Mutations in a nanobody directed at a CMP/dCMP-type deaminase domain-containing protein

Target sequence: MNLTKKQIETLKKLMINSAKKGNLANSGMVIGGGRIIATSESLVVTNHNATDHSERMLVEKVCKKYQSHYTPDLTMVTVCQPCLMCLSACSQAGYNKIAYIIPAQKYVDKIPWMSDNTKINVGKTAKTMTDPIEFVQLPQYETEFSKVFEKVMIHHLTK

Starting nanobody, numbered sequentially like the target: QVQLVESGGGLVQPGGSLRLSCAASGFDFSSYLLNWYRQVPGQGLEWVTSIFSEVAYFYADSVKGRFTVSRDNPKSTVSLQMNSLKPEDTGVYYCMAYNFFGGLVEHWGQGTQVTVSS

Here is the predicted structure of the unmutated complex.
């Protein structure tokens, strides 16, 4: 799976905006039919809500957009590997694919909420769900996005 | 053309204070991540502090509670108030501005010397 230049720039802008607001530098988008359906950044700190991950809020946005609790055959694209909560949210809404750029393993034991994702094999869990979800990394974008992530998250990486 | 110029370095006794300033020109200051780094003799380049916004600013553990970073976007300056200075704070202090959209470019100043000695 390859992202368009606009999709790449949108994900970067949103992850930077998330960090500028004091959040984990994360963002996501929902793609349907090759088009961007919705975008979001992480707002956990901004909204004082532990569940305001990009992915969960995107599931909510898309359900509201289509006025439906079930929006099948969509792809979730995220900067950071989704956690178990966000995988489950995508499953409830009927998504068939999650693609992510930065694996949680890259920053294990440095960023607290990413470390929890590495103790639970989210990729294996995605395959065992009643409606299995394709859970894949986009390694061709990892270096560029990791450079951005590390600059805005330096306070976690140098402690 | 992006330029950063540090000032305010000098010689100070342990326990003293200095205020560093970094004047910027050639870019929209409000959109950049602003940083202070230091080159400590024998230790290489060390991150000191970053400021992105009023709510996104961070310090290295070694300077927390002693150093305060601030930015003045209308004046295009970033400042570092350094209190309770220790000999281990001795080094060349660099201002760095990071542009996330211009090819991930780091813009560095020339540095200002801080010496903490009895």
């Amino acid at each position: 799976m390859n992202l368009t230049k606009k999709q790449i720039e949108t994900l970067k802008k949103l992850m930077i905006n998330s960090a500028k607001k004091g959040n984990l530098a994360n963002s996501g988008m929902v793609i349907g039919g090759g088009r961007i359906i919705a975008t979001s950044e992480s707002l956990v700190v901004t909204n004082h809500n532990a569940t305001d991950h990009s992915e969960r809020m995107l599931v909510e946005k898309v359900c509201k957009k289509y006025q439906s609790h079930y929006t099948p055959d969509l792809t979730m694209v995220t900067v950071c590997q989704p956690c178990l909560m966000c995988l489950s949210a995508c499953s409830q809404a009927g998504y068939n694919k999650i693609a992510y750029i930065i694996p949680a393993q890259k920053y294990v034991d440095k960023i607290p909420w990413m470390s929890d994702n590495t103790k639970i094999n989210v990729g294996k869990t995605a395959k065992t769900m009643t409606d299995p979800i394709e859970f894949v990394q986009l390694p061709q974008y990892e270096t560029e996005f990791s450079k951005v992530f590390e600059k805005v998250m330096i306070h976690h990486l140098t402690k | 053309q992006v330029q950063l110029v540090e000032s305010g370095g000098g010689l100070v006794q342990p326990g003293g204070s200095l205020r560093l300033s970094c004047a910027a020109s050639g870019f929209d200051f409000s959109s950049y991540l602003l940083n202070w780094y230091r080159q400590v003799p024998g230790q290489g380049l060390e991150w000191v502090t970053s400021i992105f916004s009023e709510v996104a600013y961070f310090y290295a553990d070694s300077v927390k509670g002693r150093f305060t970073v601030s930015r003045d976007n209308p004046k295009s300056t970033v400042s570092l108030q350094m209190n309770s200075l220790k000999p281990e704070d001795t080094g060349v202090y660099y201002c760095m501005a990071y542009n996330f959209f211009g090819g991930l470019v780091e813009h560095w100043g020339q540095g200002t010397q801080v010496t903490v000695s009895s």

Every structure and binding outcome described here comes from computation, and none from measurement.

1. The F58Y substitution is predicted to enhance affinity for the target. In CDR2, Tyr58 rests against the target's His155, as Phe58 does in the starting design. The mutation keeps the ring and adds a hydroxyl, but no new contact explains the gain. This design becomes the reference.

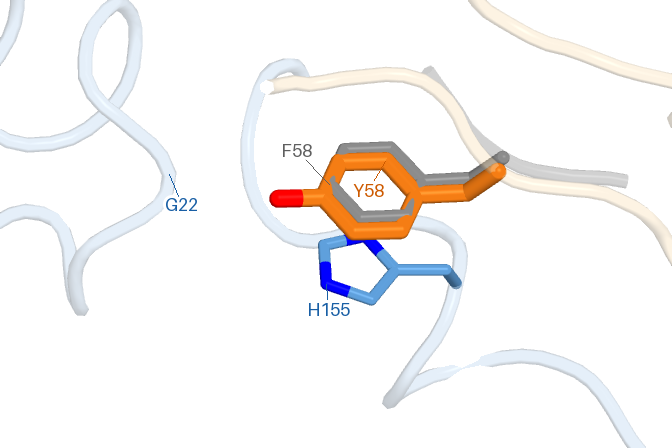
F58Y near the target's Gly22 and His155, with the old side chain gray, the new one orange and target residues blue. Here and below, any dashes link polar atoms that lie close in one sampled model; only those that persist from model to model count as bonds in the text.

2. With S30D + Y58N + Y98Q, predicted affinity falls sharply. In the reference, Ser30 of CDR1 forms a backbone hydrogen bond with the target's Lys20, while Tyr58 and CDR3's Tyr98 lie against the target's His155 and Lys151. The variant cannot be placed reliably. Losing two aromatic rings may be responsible, but the mutations cannot be judged separately.

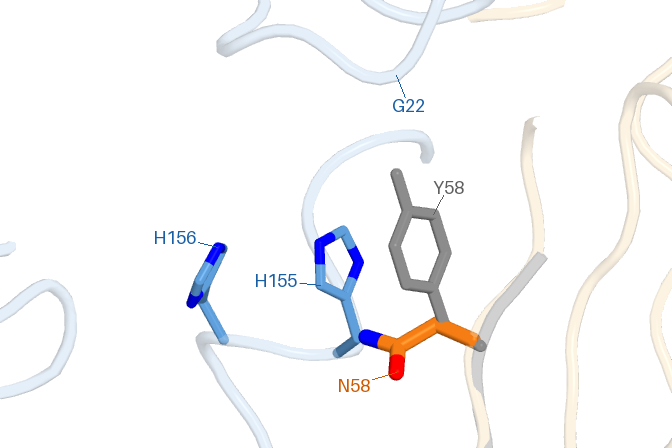
Y58N, overlaid on the reference pose, near the target's Gly22, His155 and His156.

3. The modelled interface after S50F + Y58H + F101Y is much less stable, with no dependable binding mode. Ser50 in CDR2, which only grazes the target's Ile154, becomes bulky, and the ring facing the target's His155 shrinks. CDR3's Phe101, which lies on the target's Lys13 and Ile16, gains a hydroxyl. Any of these could disturb the fit.

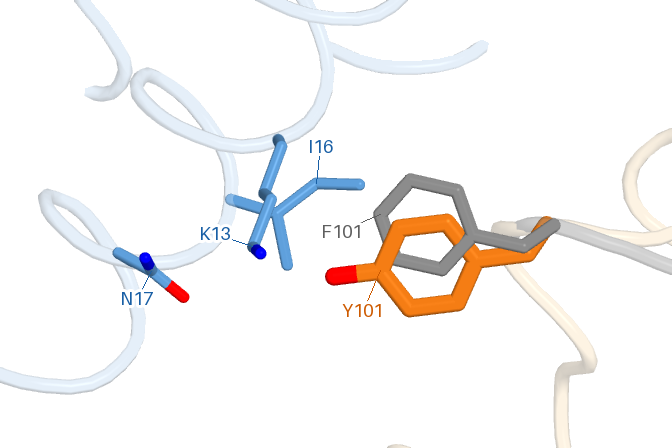
F101Y beside the target's Lys13, Ile16 and Asn17.

4. The Y58N variant is predicted to bind far less avidly than the reference. This mutation alone leaves the binder without a credible pose, so it could account for the result of design 2. A short amide presumably cannot replace the broad aromatic face that Phe58 or Tyr58 offers the target's His155.

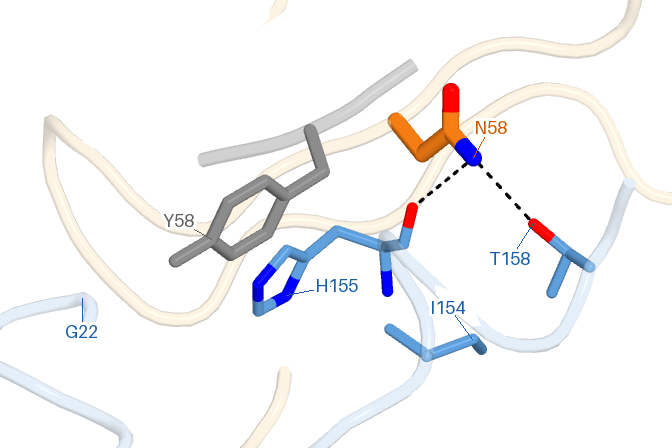
Y58N near the target's Gly22, Ile154, His155 and Thr158.

5. F52L + Y58R + F100M greatly loosens the binder's predicted hold, and its placement becomes uncertain. In the reference, CDR2's Phe52 covers the target's Ile16, Ala19, Lys20 and Val152, and CDR3's Phe100 meets Ile16, Val148, Lys151 and Val152, so both rings bridge two target helices. They are removed along with Tyr58, and the cost cannot be apportioned.

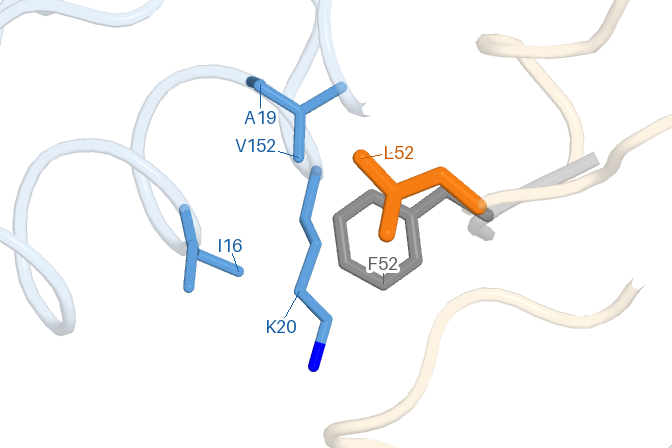
F52L among the target's Ile16, Ala19, Lys20 and Val152.

6. The L33F substitution reduces predicted affinity. In CDR1, Leu33 contacts the target's Lys151, whereas Phe33 reaches Ile16, Lys20 and Val152. The binder's Tyr98 gains a hydrogen bond to the Lys151 backbone, and its Leu104 also meets that lysine. However, its Phe52 loses Ile16 and Lys20, and its Phe101 loses Ile16. The new ring may crowd a patch already served by phenylalanines. Design 1 remains the reference.

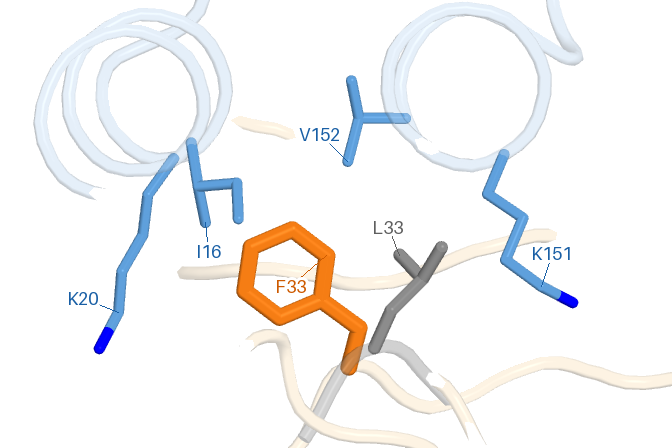
L33F among the target's Ile16, Lys20, Lys151 and Val152.

7. With L33F + V55A + F100A, predicted affinity rises. Phe33 again reaches the target's Ile16, Lys20 and Val152, and Tyr98 again bonds to the Lys151 backbone. Ala100 retains only the target's Ile16, while Ala55 in CDR2 merely brushes the Lys21 on which Val55 rests. The binder's Phe101 now keeps Ile16 and adds Asn17. Removing Phe100 plausibly makes room for Phe33, although V55A may also contribute. All three mutations enter the reference.

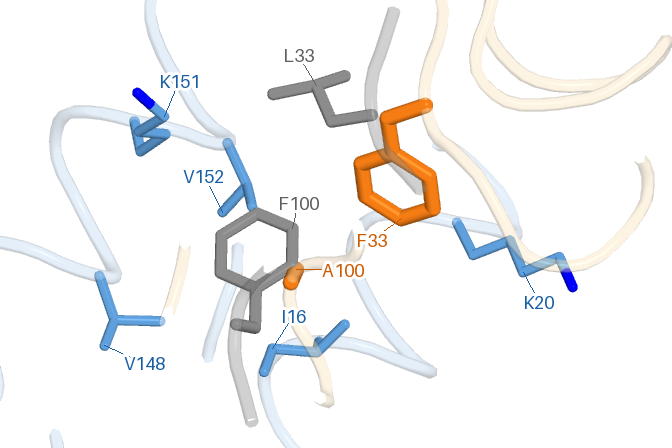
F100A and L33F with the target's Ile16, Lys20, Val148, Lys151 and Val152.

8. The modelled interface after F52Y + G103V + L104D is less stable. Tyr52 keeps the contact of Phe52 with the target's Val152 and adds a hydrogen bond to its backbone. In CDR3, however, Asp104 gives up the packing of Leu104 against the target's Lys147, Val148 and Lys151, and Val103, like the glycine it replaces, finds no lasting partner. The uncovered helix surface probably outweighs the new bond.

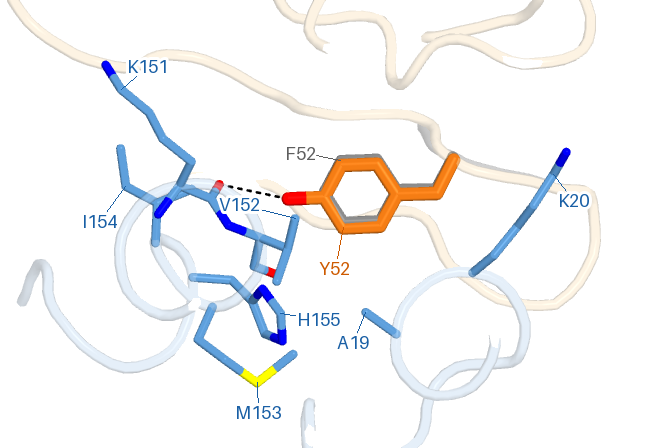
F52Y near the target's Ala19, Lys20 and Lys151 through His155.

9. The G102N + G103V + L104D variant is predicted to bind more avidly than the reference. Val103 now takes over the target's Lys147, Val148 and Lys151 from Leu104 and forms a backbone hydrogen bond with Lys151. Asp104 pairs with the positive charge of Lys147, while position 102 still makes no persistent contact. Since design 8 shares G103V + L104D, the difference lies in adding Asn102, which may reshape the loop, in keeping Phe52, or in both. This design becomes the reference.

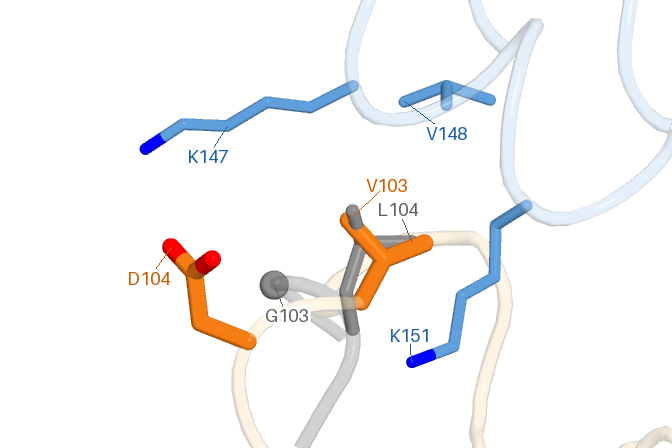
L104D and G103V by the target's Lys147, Val148 and Lys151, with the previous binder overlaid on the new pose.

10. Y98E + A100M + F101E makes the predicted hold much looser, leaving no trustworthy pose. Glutamates might seem suited to this lysine-rich surface, but they displace the rings of Tyr98, on the target's Lys151, and Phe101, on its Lys13 and Ile16. Lysine's hydrocarbon stem offers nonpolar packing that carboxylates probably exploit poorly. Met100 may also crowd the space beside the target's Ile16.

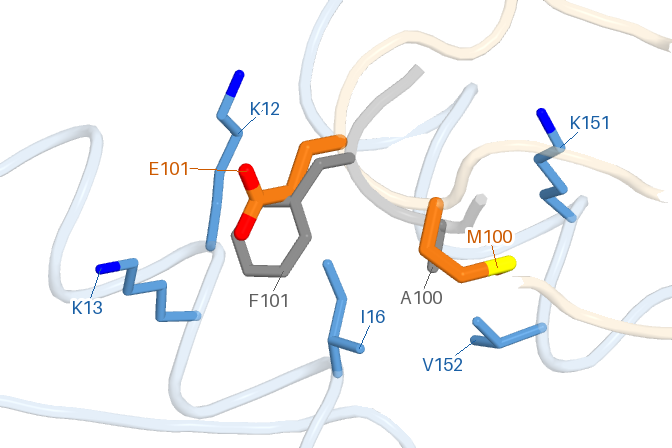
A100M and F101E near the target's Lys12, Lys13, Ile16, Lys151 and Val152.

11. The Y58S + Y98I + V103T substitutions greatly reduce predicted affinity, and no convincing complex emerges. They remove the ring against the target's His155 and the tyrosine bonded to its Lys151, and introduce a hydroxyl where Val103 covers its Val148. By analogy with design 4, Ser58 alone might suffice to explain the loss.

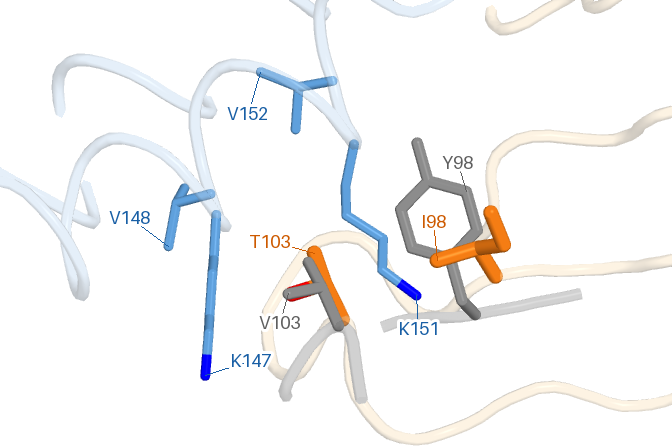
V103T and Y98I near the target's Lys147, Val148, Lys151 and Val152.

12. With A56Q, predicted affinity falls steeply. Ala56 in CDR2 only skims the target from Ala19 to Gly22, where a helix gives way to a loop, whereas Gln56 presses on Lys20, Lys21 and Gly22. The binder's Ser53 loses its hydrogen bond to the Lys20 backbone, Ala55 leaves Lys21, and Glu106 no longer lies against Lys151. The longer side chain seems to push CDR2 out of position.

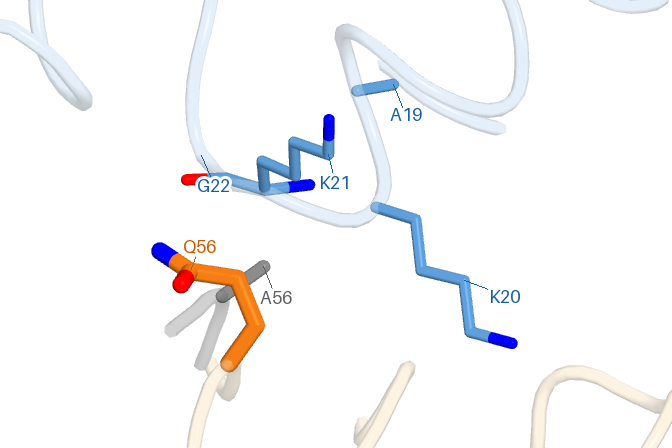
A56Q beside the target's Ala19, Lys20, Lys21 and Gly22.

13. The modelled interface after F33L + Y98L + V103M is far less stable. Leu33 keeps the target's Lys20 but loses Val152, and Leu98 touches Lys151 without the tyrosine's hydrogen bond. Met103 keeps its backbone bond but shifts its packing from the target's Lys147 and Lys151 toward Ile16 and Val152. The binder's Ala100 and Phe101 both lose Ile16, and Phe101 also loses Lys13, suggesting that the long methionine may displace its neighbours.

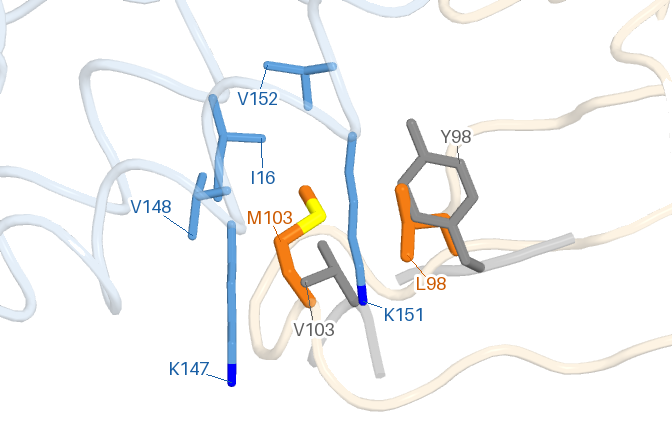
V103M and Y98L with the target's Ile16, Lys147, Val148, Lys151 and Val152.

14. The S30Y + A100S + V103A variant is predicted to bind much less avidly than the reference. Tyr30 lacks the backbone bond of Ser30 to the target's Lys20, and polar Ser100 scarcely reaches its Ile16. Ala103 keeps the backbone bond to Lys151 but appears too short to cover the target helix. The binder's Asp104 also loses its salt bridge, and Phe101 loses Ile16. No single cause can be isolated.

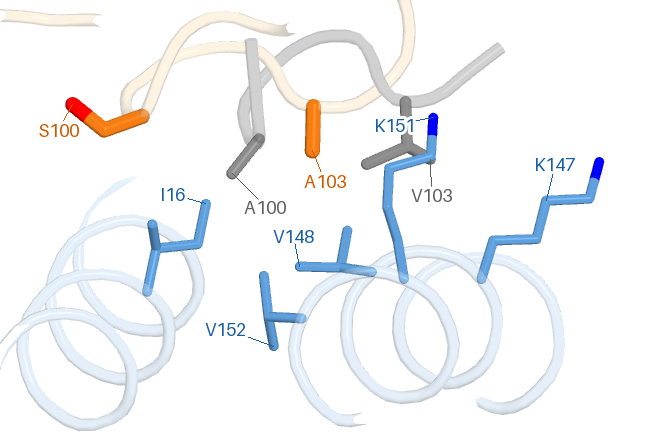
V103A and A100S with the target's Ile16, Lys147, Val148, Lys151 and Val152.

15. F52W + Y98F + A100V loosens the predicted hold. Trp52 adds a hydrogen bond to the target's Val152 backbone and reaches Ile154. Phe98 contacts the target's Lys151 and Val152 but, lacking a hydroxyl, forfeits the bond to Lys151. Val100 still meets Ile16, yet the binder's Phe101 loses Lys13 and Ile16, and its Val103 loses Lys147. Added bulk at positions 52 and 100 may unsettle CDR3. The reference is unchanged.

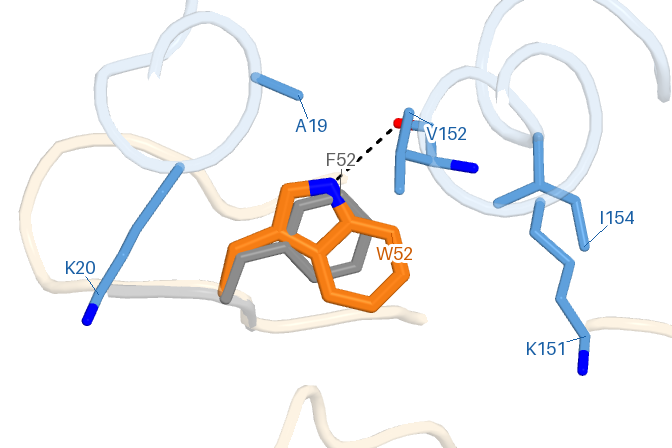
F52W near the target's Ala19, Lys20, Lys151, Val152 and Ile154.

The best design overall is design 9, which carries L33F + V55A + F58Y + F100A + G102N + G103V + L104D. Its interface is modelled with confidence, and it is predicted to bind far better than the starting nanobody.

Final sequence: QVQLVESGGGLVQPGGSLRLSCAASGFDFSSYFLNWYRQVPGQGLEWVTSIFSEAAYYYADSVKGRFTVSRDNPKSTVSLQMNSLKPEDTGVYYCMAYNAFNVDVEHWGQGTQVTVSS

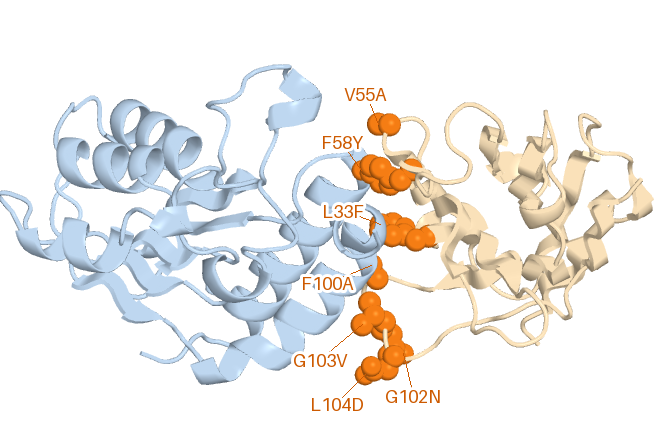
The final complex, with the target pale blue, the binder pale orange and side chains that differ from the start shown as orange spheres.

The predictions favor a binder that covers the nonpolar side chains and lysine stems of two target helices, spanning Lys13 to Lys21 and Lys147 to His155. They favor an aromatic residue at binder position 58, preferably tyrosine, against His155, which framework Trp47 also contacts. Phe33, accompanied by alanines at 55 and 100, and Phe52 meet the target's Val152, while Phe101 covers its Lys13 and Ile16. The binder's Tyr98 and Val103 combine packing with hydrogen bonds at Lys151, and its Ser30 and Ser53 bond to Lys20. Acidic side chains suit binder positions 104 and 106, opposite Lys147 and Lys151, with Asp104 favored only in the design that also carries Asn102, Val103 and Phe52.

The clearest things to avoid, by these predictions, are a small polar residue such as asparagine at binder position 58, a long one such as glutamine at 56, and Phe33 without compensating changes. Replacing Phe52, Tyr98, Phe101 or Val103 is also disfavored, although that evidence comes only from combined mutations.